Engineer: The binder covers a mostly helical surface, with a little strand, on a plasmid stabilization protein from Cytophagales.

The target sequence is: MKIQSHGSFERDLKKLPDAVLDEIEKIYVAIEEAQSLNDLTYSVRKMEGNKKLKAFRLRLGENSDYRIGFYLEGDTVVLSRILNRKDIYKKFPPKK

The starting nanobody is: EVQLVESGGGLVQAGGSLRLSCVASGITSGIPKMAWYRQPPGNERDWVATIVIGFEFYADSVKGRFTVSRDNAKNTLYLQMNSLEPEDTATYYCWDNRNKIWGQGTLVTVSS

Co-folded model of the target and the binder:
């Protein structure tokens, strides 16, 4: 799948520990190689609300406290946030 | 023991280009976050560019002129510097965020 990112995702990345960055790099490669979300071995949860823009949360590992918030637009994954569990539930998807 | 060795510095005329390399040795896995800094003569070390995974970040003073990249197979970080200006004269250092280590630096001198 194709990957794009919001500026918010890039700012979030700068703050992360190296162990978390290592896992995000694996996920990035996995997304590039995948034909669909179903090809991913990570836990992915669809978020409710916006019918036009499908929002998802990906858990970095079975016991990870970190989540990637992203949108799926056709065959393109748009990375929006990378935050711990507490913060991702507050901040992604953005509320109106 | 992780070590960083920069190379590719030298004397270049204004408007010219250089490509710096930083080879990391003694690592057991990839380094997801690395950066370039520079220290102009008599000044503090300034941030130049950072690469995090596949994402590149630049200081405003170098945007559009410099490109950071890496080759994970070679454990090498690159800095392509184009349209060099005399103000780019500095010792350039690479930084490994995981191990919190600096390389020894490579001197870039840009003459007018």
């Amino acid at each position: 799948m194709k990957i794009q990112s919001h500026g918010s995702f890039e700012r979030d990345l700068k703050k992360l520990p190296d162990a978390v960055l290592d896992e995000i790099e694996k996920i990035y490669v996995a997304i590039e190689e995948a034909q669909s979300l179903n090809d991913l071995t990570y836990s992915v949860r669809k978020m409710e609300g916006n019918k036009k823009l499908k929002a998802f949360r990906l858990r970095l590992g079975e016991n990870s406290d970190y989540r990637i918030g992203f949108y799926l637009e056709g065959d393109t994954v748009v990375l929006s946030r990378i935050l711990n569990r507490k913060d991702i539930y507050k901040k992604f998807p953005p509320k109106k | 023991e992780v070590q960083l060795v920069e190379s590719g510095g030298g004397l270049v005329q204004a408007g010219g280009s250089l490509r710096l390399s930083c080879v990391a040795s003694g690592i057991t896995s990839g380094i997801p976050k690395m950066a370039w800094y520079r220290q102009p003569p008599g000044n503090e070390r300034d941030w130049v560019a950072t690469i995090v995974i596949g994402f590149e970040f630049y200081a405003d003073s170098v945007k559009g002129r410099f490109t950071v990249s890496r080759d994970n197979a070679k454990n090498t970080l690159y800095l392509q510097m184009n349209s060099l200006e005399p103000e780019d004269t500095a010792t350039y250092y690479c930084w490994d965020n995981r191990n919190k280590i600096w390389g020894q630096g490579t001197l870039v001198t840009v003459s007018s």

What does that surface offer?

Analyst: The target's helices present nonpolar F9, L13, L21 and I24, aromatic Y28, acidic E10, D18, D22 and E25, and basic K14. Its strands add S5 and L79. Numbering runs sequentially along each chain, with no antibody scheme. All structures and outcomes here are predictions about the interface, unsupported by any experiment. Each trial is compared with the reference, the best design so far. Initially that is the starting nanobody, which cannot be placed reliably on the target.

Engineer: What does V52→I in the binder's CDR2 do?

Analyst: Predicted affinity increases greatly, and this becomes the reference. The binder now has a well-defined pose, with I52 against target K14 and L21. Isoleucine keeps valine's branching and adds a carbon, which probably helps it reach the leucine and the nonpolar stem of the lysine.

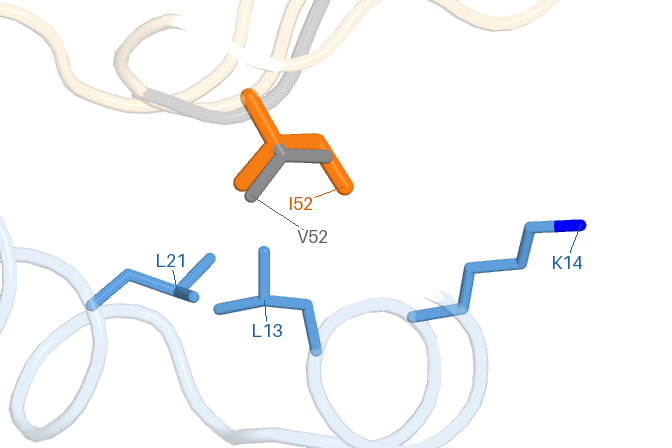
V52→I is shown with target L13, K14 and L21, with the old side chain gray, the new one orange and target residues blue. In every panel, a dashed line is a polar contact in that particular model; the text follows the consensus of the predictions, so the two can differ.

Engineer: What about R98→K in CDR3?

Analyst: It is predicted to be tolerated, with no real change, so the reference keeps R98. Both side chains form a salt bridge with target D22, suggesting that either positive group serves.

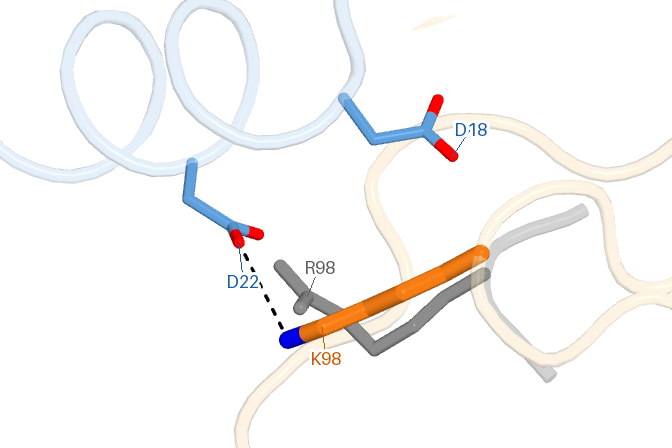
R98→K is shown with target D18 and D22.

Engineer: And F57→G in CDR2?

Analyst: That scores far below the reference, and F57 stays. Its ring lies against target E10 and K14, whereas the glycine variant has no dependable pose. Removing the ring likely uncovers the carbon stems of those charged residues, and glycine may also loosen the backbone.

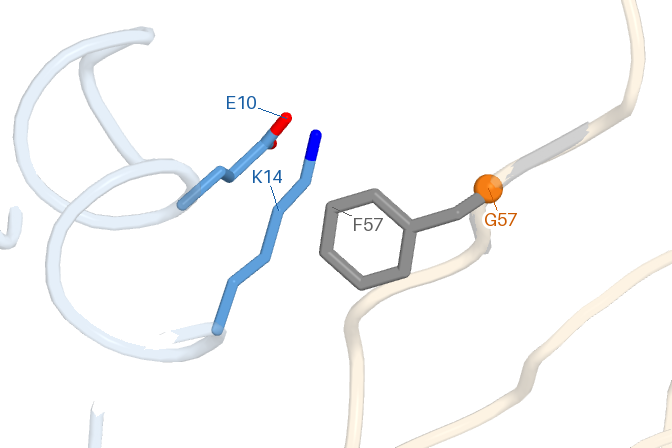
F57→G is laid onto the earlier design's pose, beside target E10 and K14.

Engineer: How does G30→S in CDR1 fare?

Analyst: The substitution is predicted to be advantageous and is carried forward. Glycine only grazes target D22, while serine makes a hydrogen bond to target E25. A small hydroxyl donor seems well suited to this acidic patch.

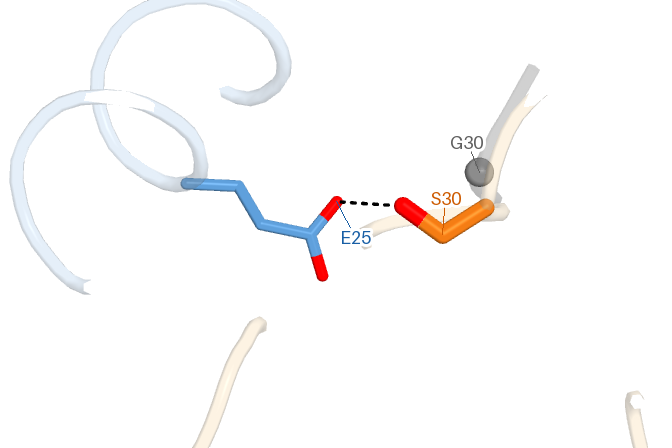
G30→S is shown with target E25.

Engineer: What happens with F55→Y in CDR2?

Analyst: Predicted affinity decreases, so the reference stands. Both rings sit against target S5, F9, E10, L13 and Y28, and tyrosine adds a hydrogen bond to S5. The contacts alone don't explain the decline. Perhaps that bond fails to repay the cost of taking the hydroxyl out of water.

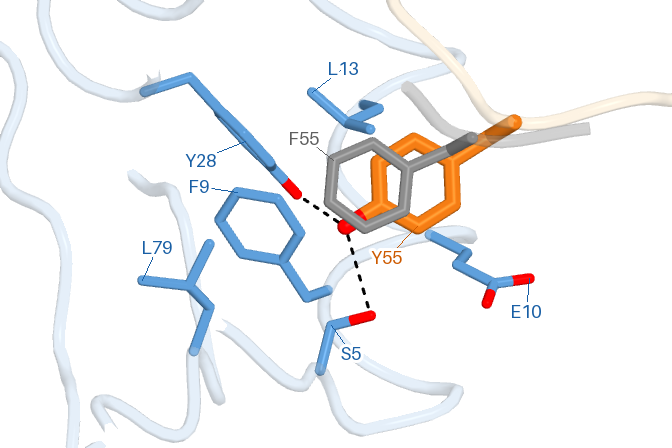
F55→Y is shown among target S5, F9, E10, L13, Y28 and L79.

Engineer: Suppose P32→E in CDR1 comes with R98→L in CDR3?

Analyst: The pair is predicted to be severely damaging, and neither is kept. In the reference, P32 rests on target L21 and D22, and R98 pairs with D22. The variant cannot be placed with confidence. Adding an acid and removing a positive charge near an acidic surface could both hurt, but this trial cannot separate them.

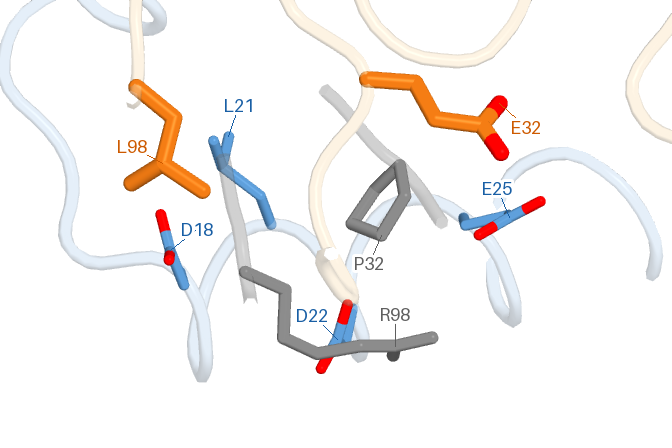
P32→E and R98→L are shown with target D18, L21, D22 and E25.

Engineer: And P32→Q together with K100→H in CDR3?

Analyst: This variant scores below the reference and is set aside. Q32 retains proline's contact with target L21 and forms hydrogen bonds to D22 and the backbone of D18. Binder position 100 has no consistent contact before or after. The new bonds don't account for the result; losing proline's rigidity might, though either substitution could be responsible.

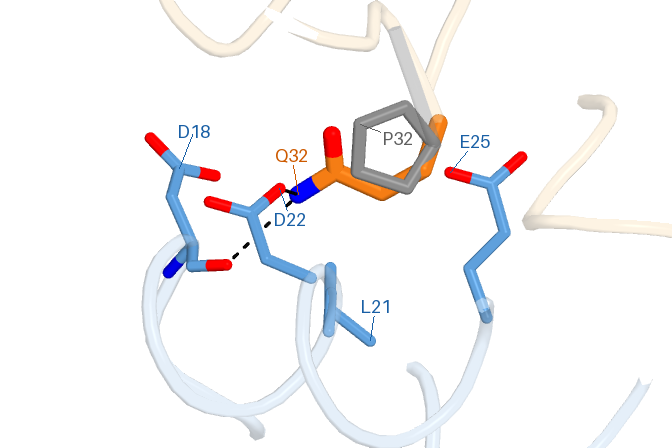
P32→Q is shown with target D18, L21, D22 and E25.

Engineer: What comes of I52→V with I53→L, both in CDR2?

Analyst: Predicted affinity decreases sharply, and both isoleucines stay. In the reference, I52 meets target K14 and L21, while I53 meets I24, E25 and Y28. The variant has no reliable pose. It undoes the earlier gain at position 52, so the leucine's own share is unknown.

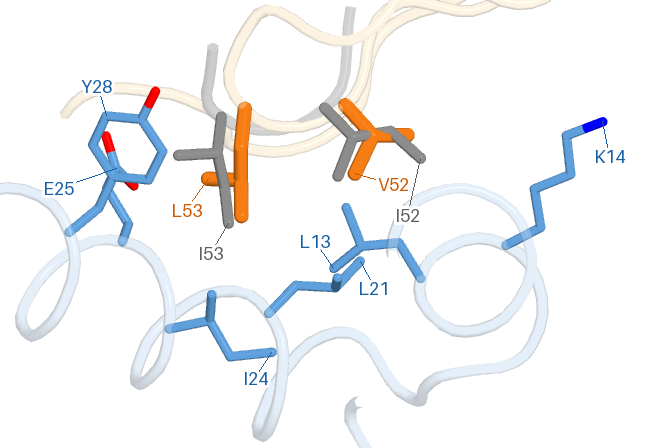
I52→V and I53→L are shown with target L13, K14, L21, I24, E25 and Y28.

Engineer: How about I52→Q alone?

Analyst: It scores far below the reference and is dropped. Isoleucine's contacts with target K14 and L21 give way to an uncertain placement. Glutamine has the length, but its polar amide and greater flexibility probably make it a poor partner for that nonpolar surface.

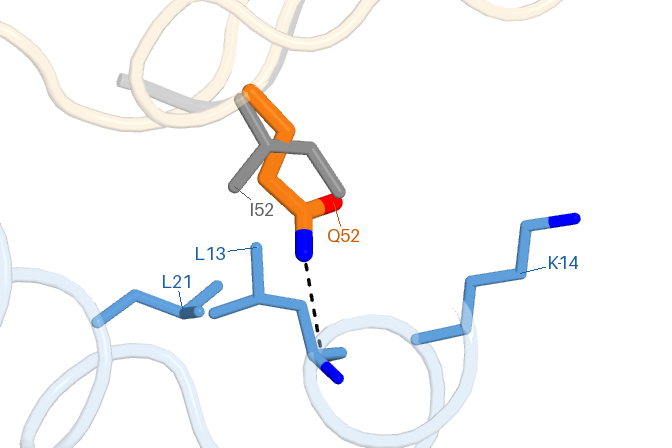
I52→Q is shown with target L13, K14 and L21.

Engineer: What does G54→H in CDR2 do alongside R98→K?

Analyst: Predicted affinity is essentially unchanged, and the reference remains. H54 leans on target Y28, which glycine scarcely reaches, and K98 preserves the salt bridge to target D22. Since R98→K alone is also neutral, the histidine contact appears to bring little net benefit.

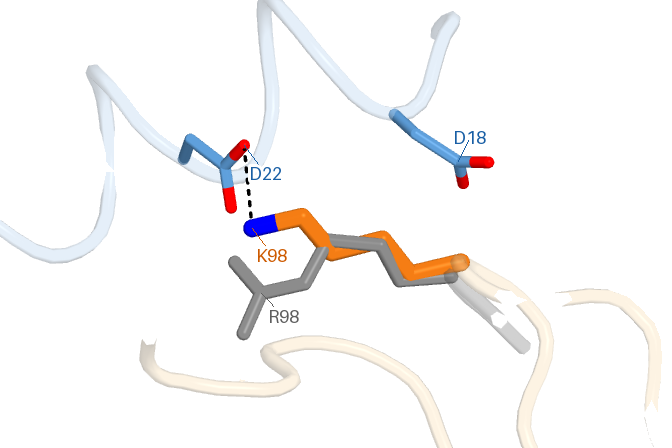
R98→K is shown beside target D18 and D22.

Engineer: And F55→W?

Analyst: Predicted affinity increases, and W55 joins the reference. Tryptophan keeps the contacts with target S5, F9, E10, L13 and Y28, hydrogen bonds to S5 and reaches L79. Tyrosine also bonds to S5 yet scores lower, so the likelier explanation is that the larger ring system fills this site more fully.

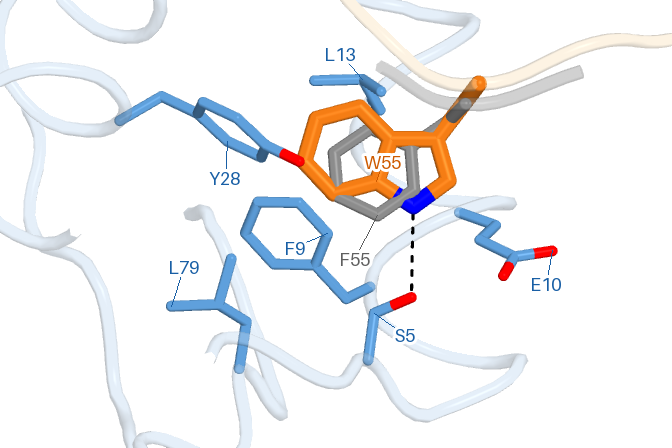
F55→W is shown among target S5, F9, E10, L13, Y28 and L79.

Engineer: Where does I53→H land?

Analyst: It scores far below the reference, which keeps I53. Isoleucine fits against target I24, E25 and Y28, but with histidine no trustworthy pose emerges. A flat, polar ring may be a poor replacement for a branched aliphatic group here.

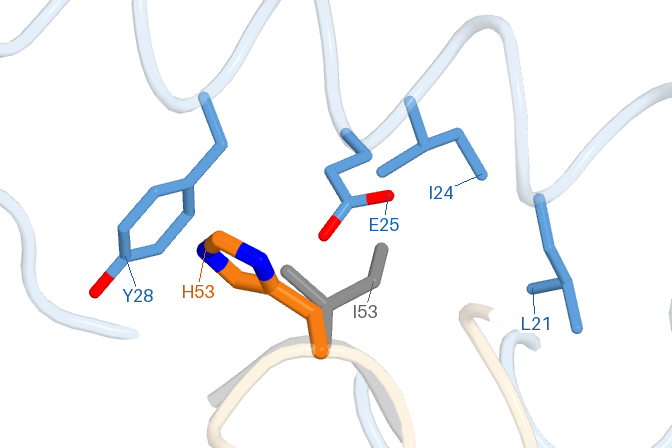
I53→H is laid onto the earlier design's pose, beside target L21, I24, E25 and Y28.

Engineer: What about P32→K combined with W55→F?

Analyst: Together they are predicted to be strongly damaging, and both are discarded. K32 trades proline's contact with target L21 for salt bridges to D22 and E25. F55 still touches target L79 but loses the S5 hydrogen bond and the E10 contact. Binder R98 also loses its backbone hydrogen bond to target D18. The new salt bridges evidently do not compensate, though the blame cannot be divided cleanly.

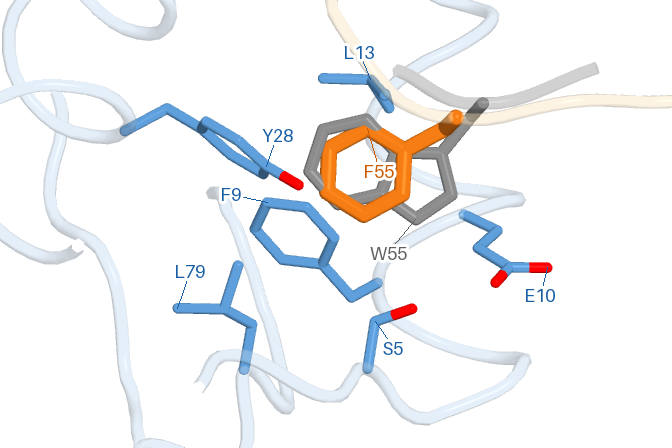
W55→F is shown among target S5, F9, E10, L13, Y28 and L79.

Engineer: How does I53→F compare?

Analyst: Predicted affinity decreases steeply, so I53 stays. Its fit against target I24, E25 and Y28 is replaced by a pose too uncertain to interpret. With nonpolar phenylalanine faring like histidine, ring shape or bulk looks a likelier problem than polarity alone.

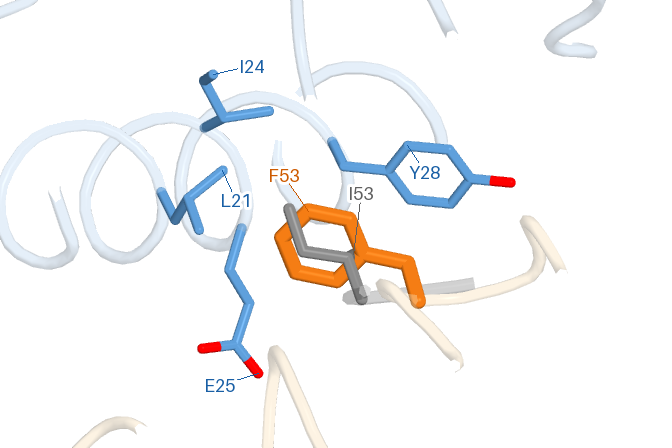
I53→F is shown with target L21, I24, E25 and Y28.

Engineer: What follows from G54→V and E56→P in CDR2?

Analyst: The pair scores above the reference, and both are carried forward. V54 packs against target Y28, where the reference's glycine makes no lasting contact, while binder I53 gives up its own contact with Y28. Neither E56 nor P56 steadily touches the target. Valine's packing, a stiffer loop or the removal of a negative charge could each contribute, and none is isolated.

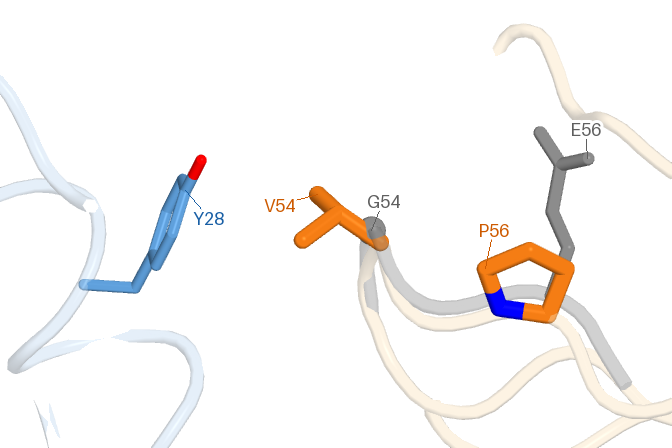
G54→V and E56→P are shown with target Y28.

Engineer: And I52→V on this reference?

Analyst: It is predicted to be damaging, so I52 is retained. Isoleucine here touches target L13, K14 and L21, whereas valine reaches only L21, and the backbone hydrogen bond between binder R98 and target D18 disappears. The pose survives this time, perhaps supported by the other adopted substitutions, but the extra carbon still seems to matter.

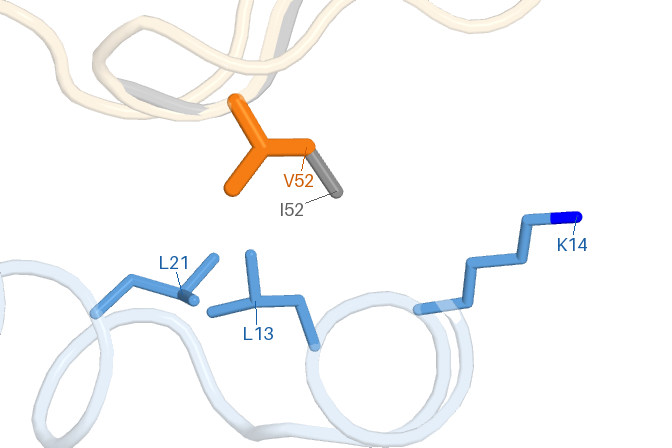
I52→V is shown with target L13, K14 and L21.

Engineer: Which design is best overall?

Analyst: The one carrying G30→S, V52→I, G54→V, F55→W and E56→P. It scores far above the start, and its interface is predicted with confidence.

Its sequence is: EVQLVESGGGLVQAGGSLRLSCVASGITSSIPKMAWYRQPPGNERDWVATIIIVWPFYADSVKGRFTVSRDNAKNTLYLQMNSLEPEDTATYYCWDNRNKIWGQGTLVTVSS

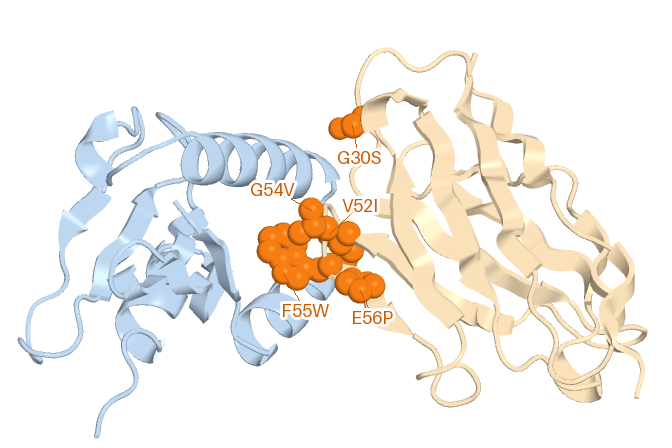
The whole complex is shown with the target pale blue, the binder pale orange and the side chains that differ from the start as orange spheres.

Engineer: So what does this target want from a binder?

Analyst: The predictions favor a nonpolar CDR2 core. That means isoleucine at 52 against target L13, K14 and L21, isoleucine at 53 against I24 and E25, tryptophan at 55 among S5, F9, E10, L13, Y28 and L79, and phenylalanine at 57 over E10 and K14. Valine at 54, on target Y28, is favored together with proline at 56. Binder P32 and K33 also cover target L21.

Around that core, they favor polar partners for the target's acids: binder S30 and framework R70 for E25, N97 for D18, and arginine or lysine at 98 for D22. K33, R70 and N97 are never varied, so their importance is inferred from contacts alone.

They disfavor a shorter or polar side chain at 52, rings at 53, tyrosine at 55 and glycine at 57. Every replacement of P32 also scores lower, though always alongside another substitution. An added hydrogen bond or salt bridge is no guarantee of higher predicted affinity on this surface.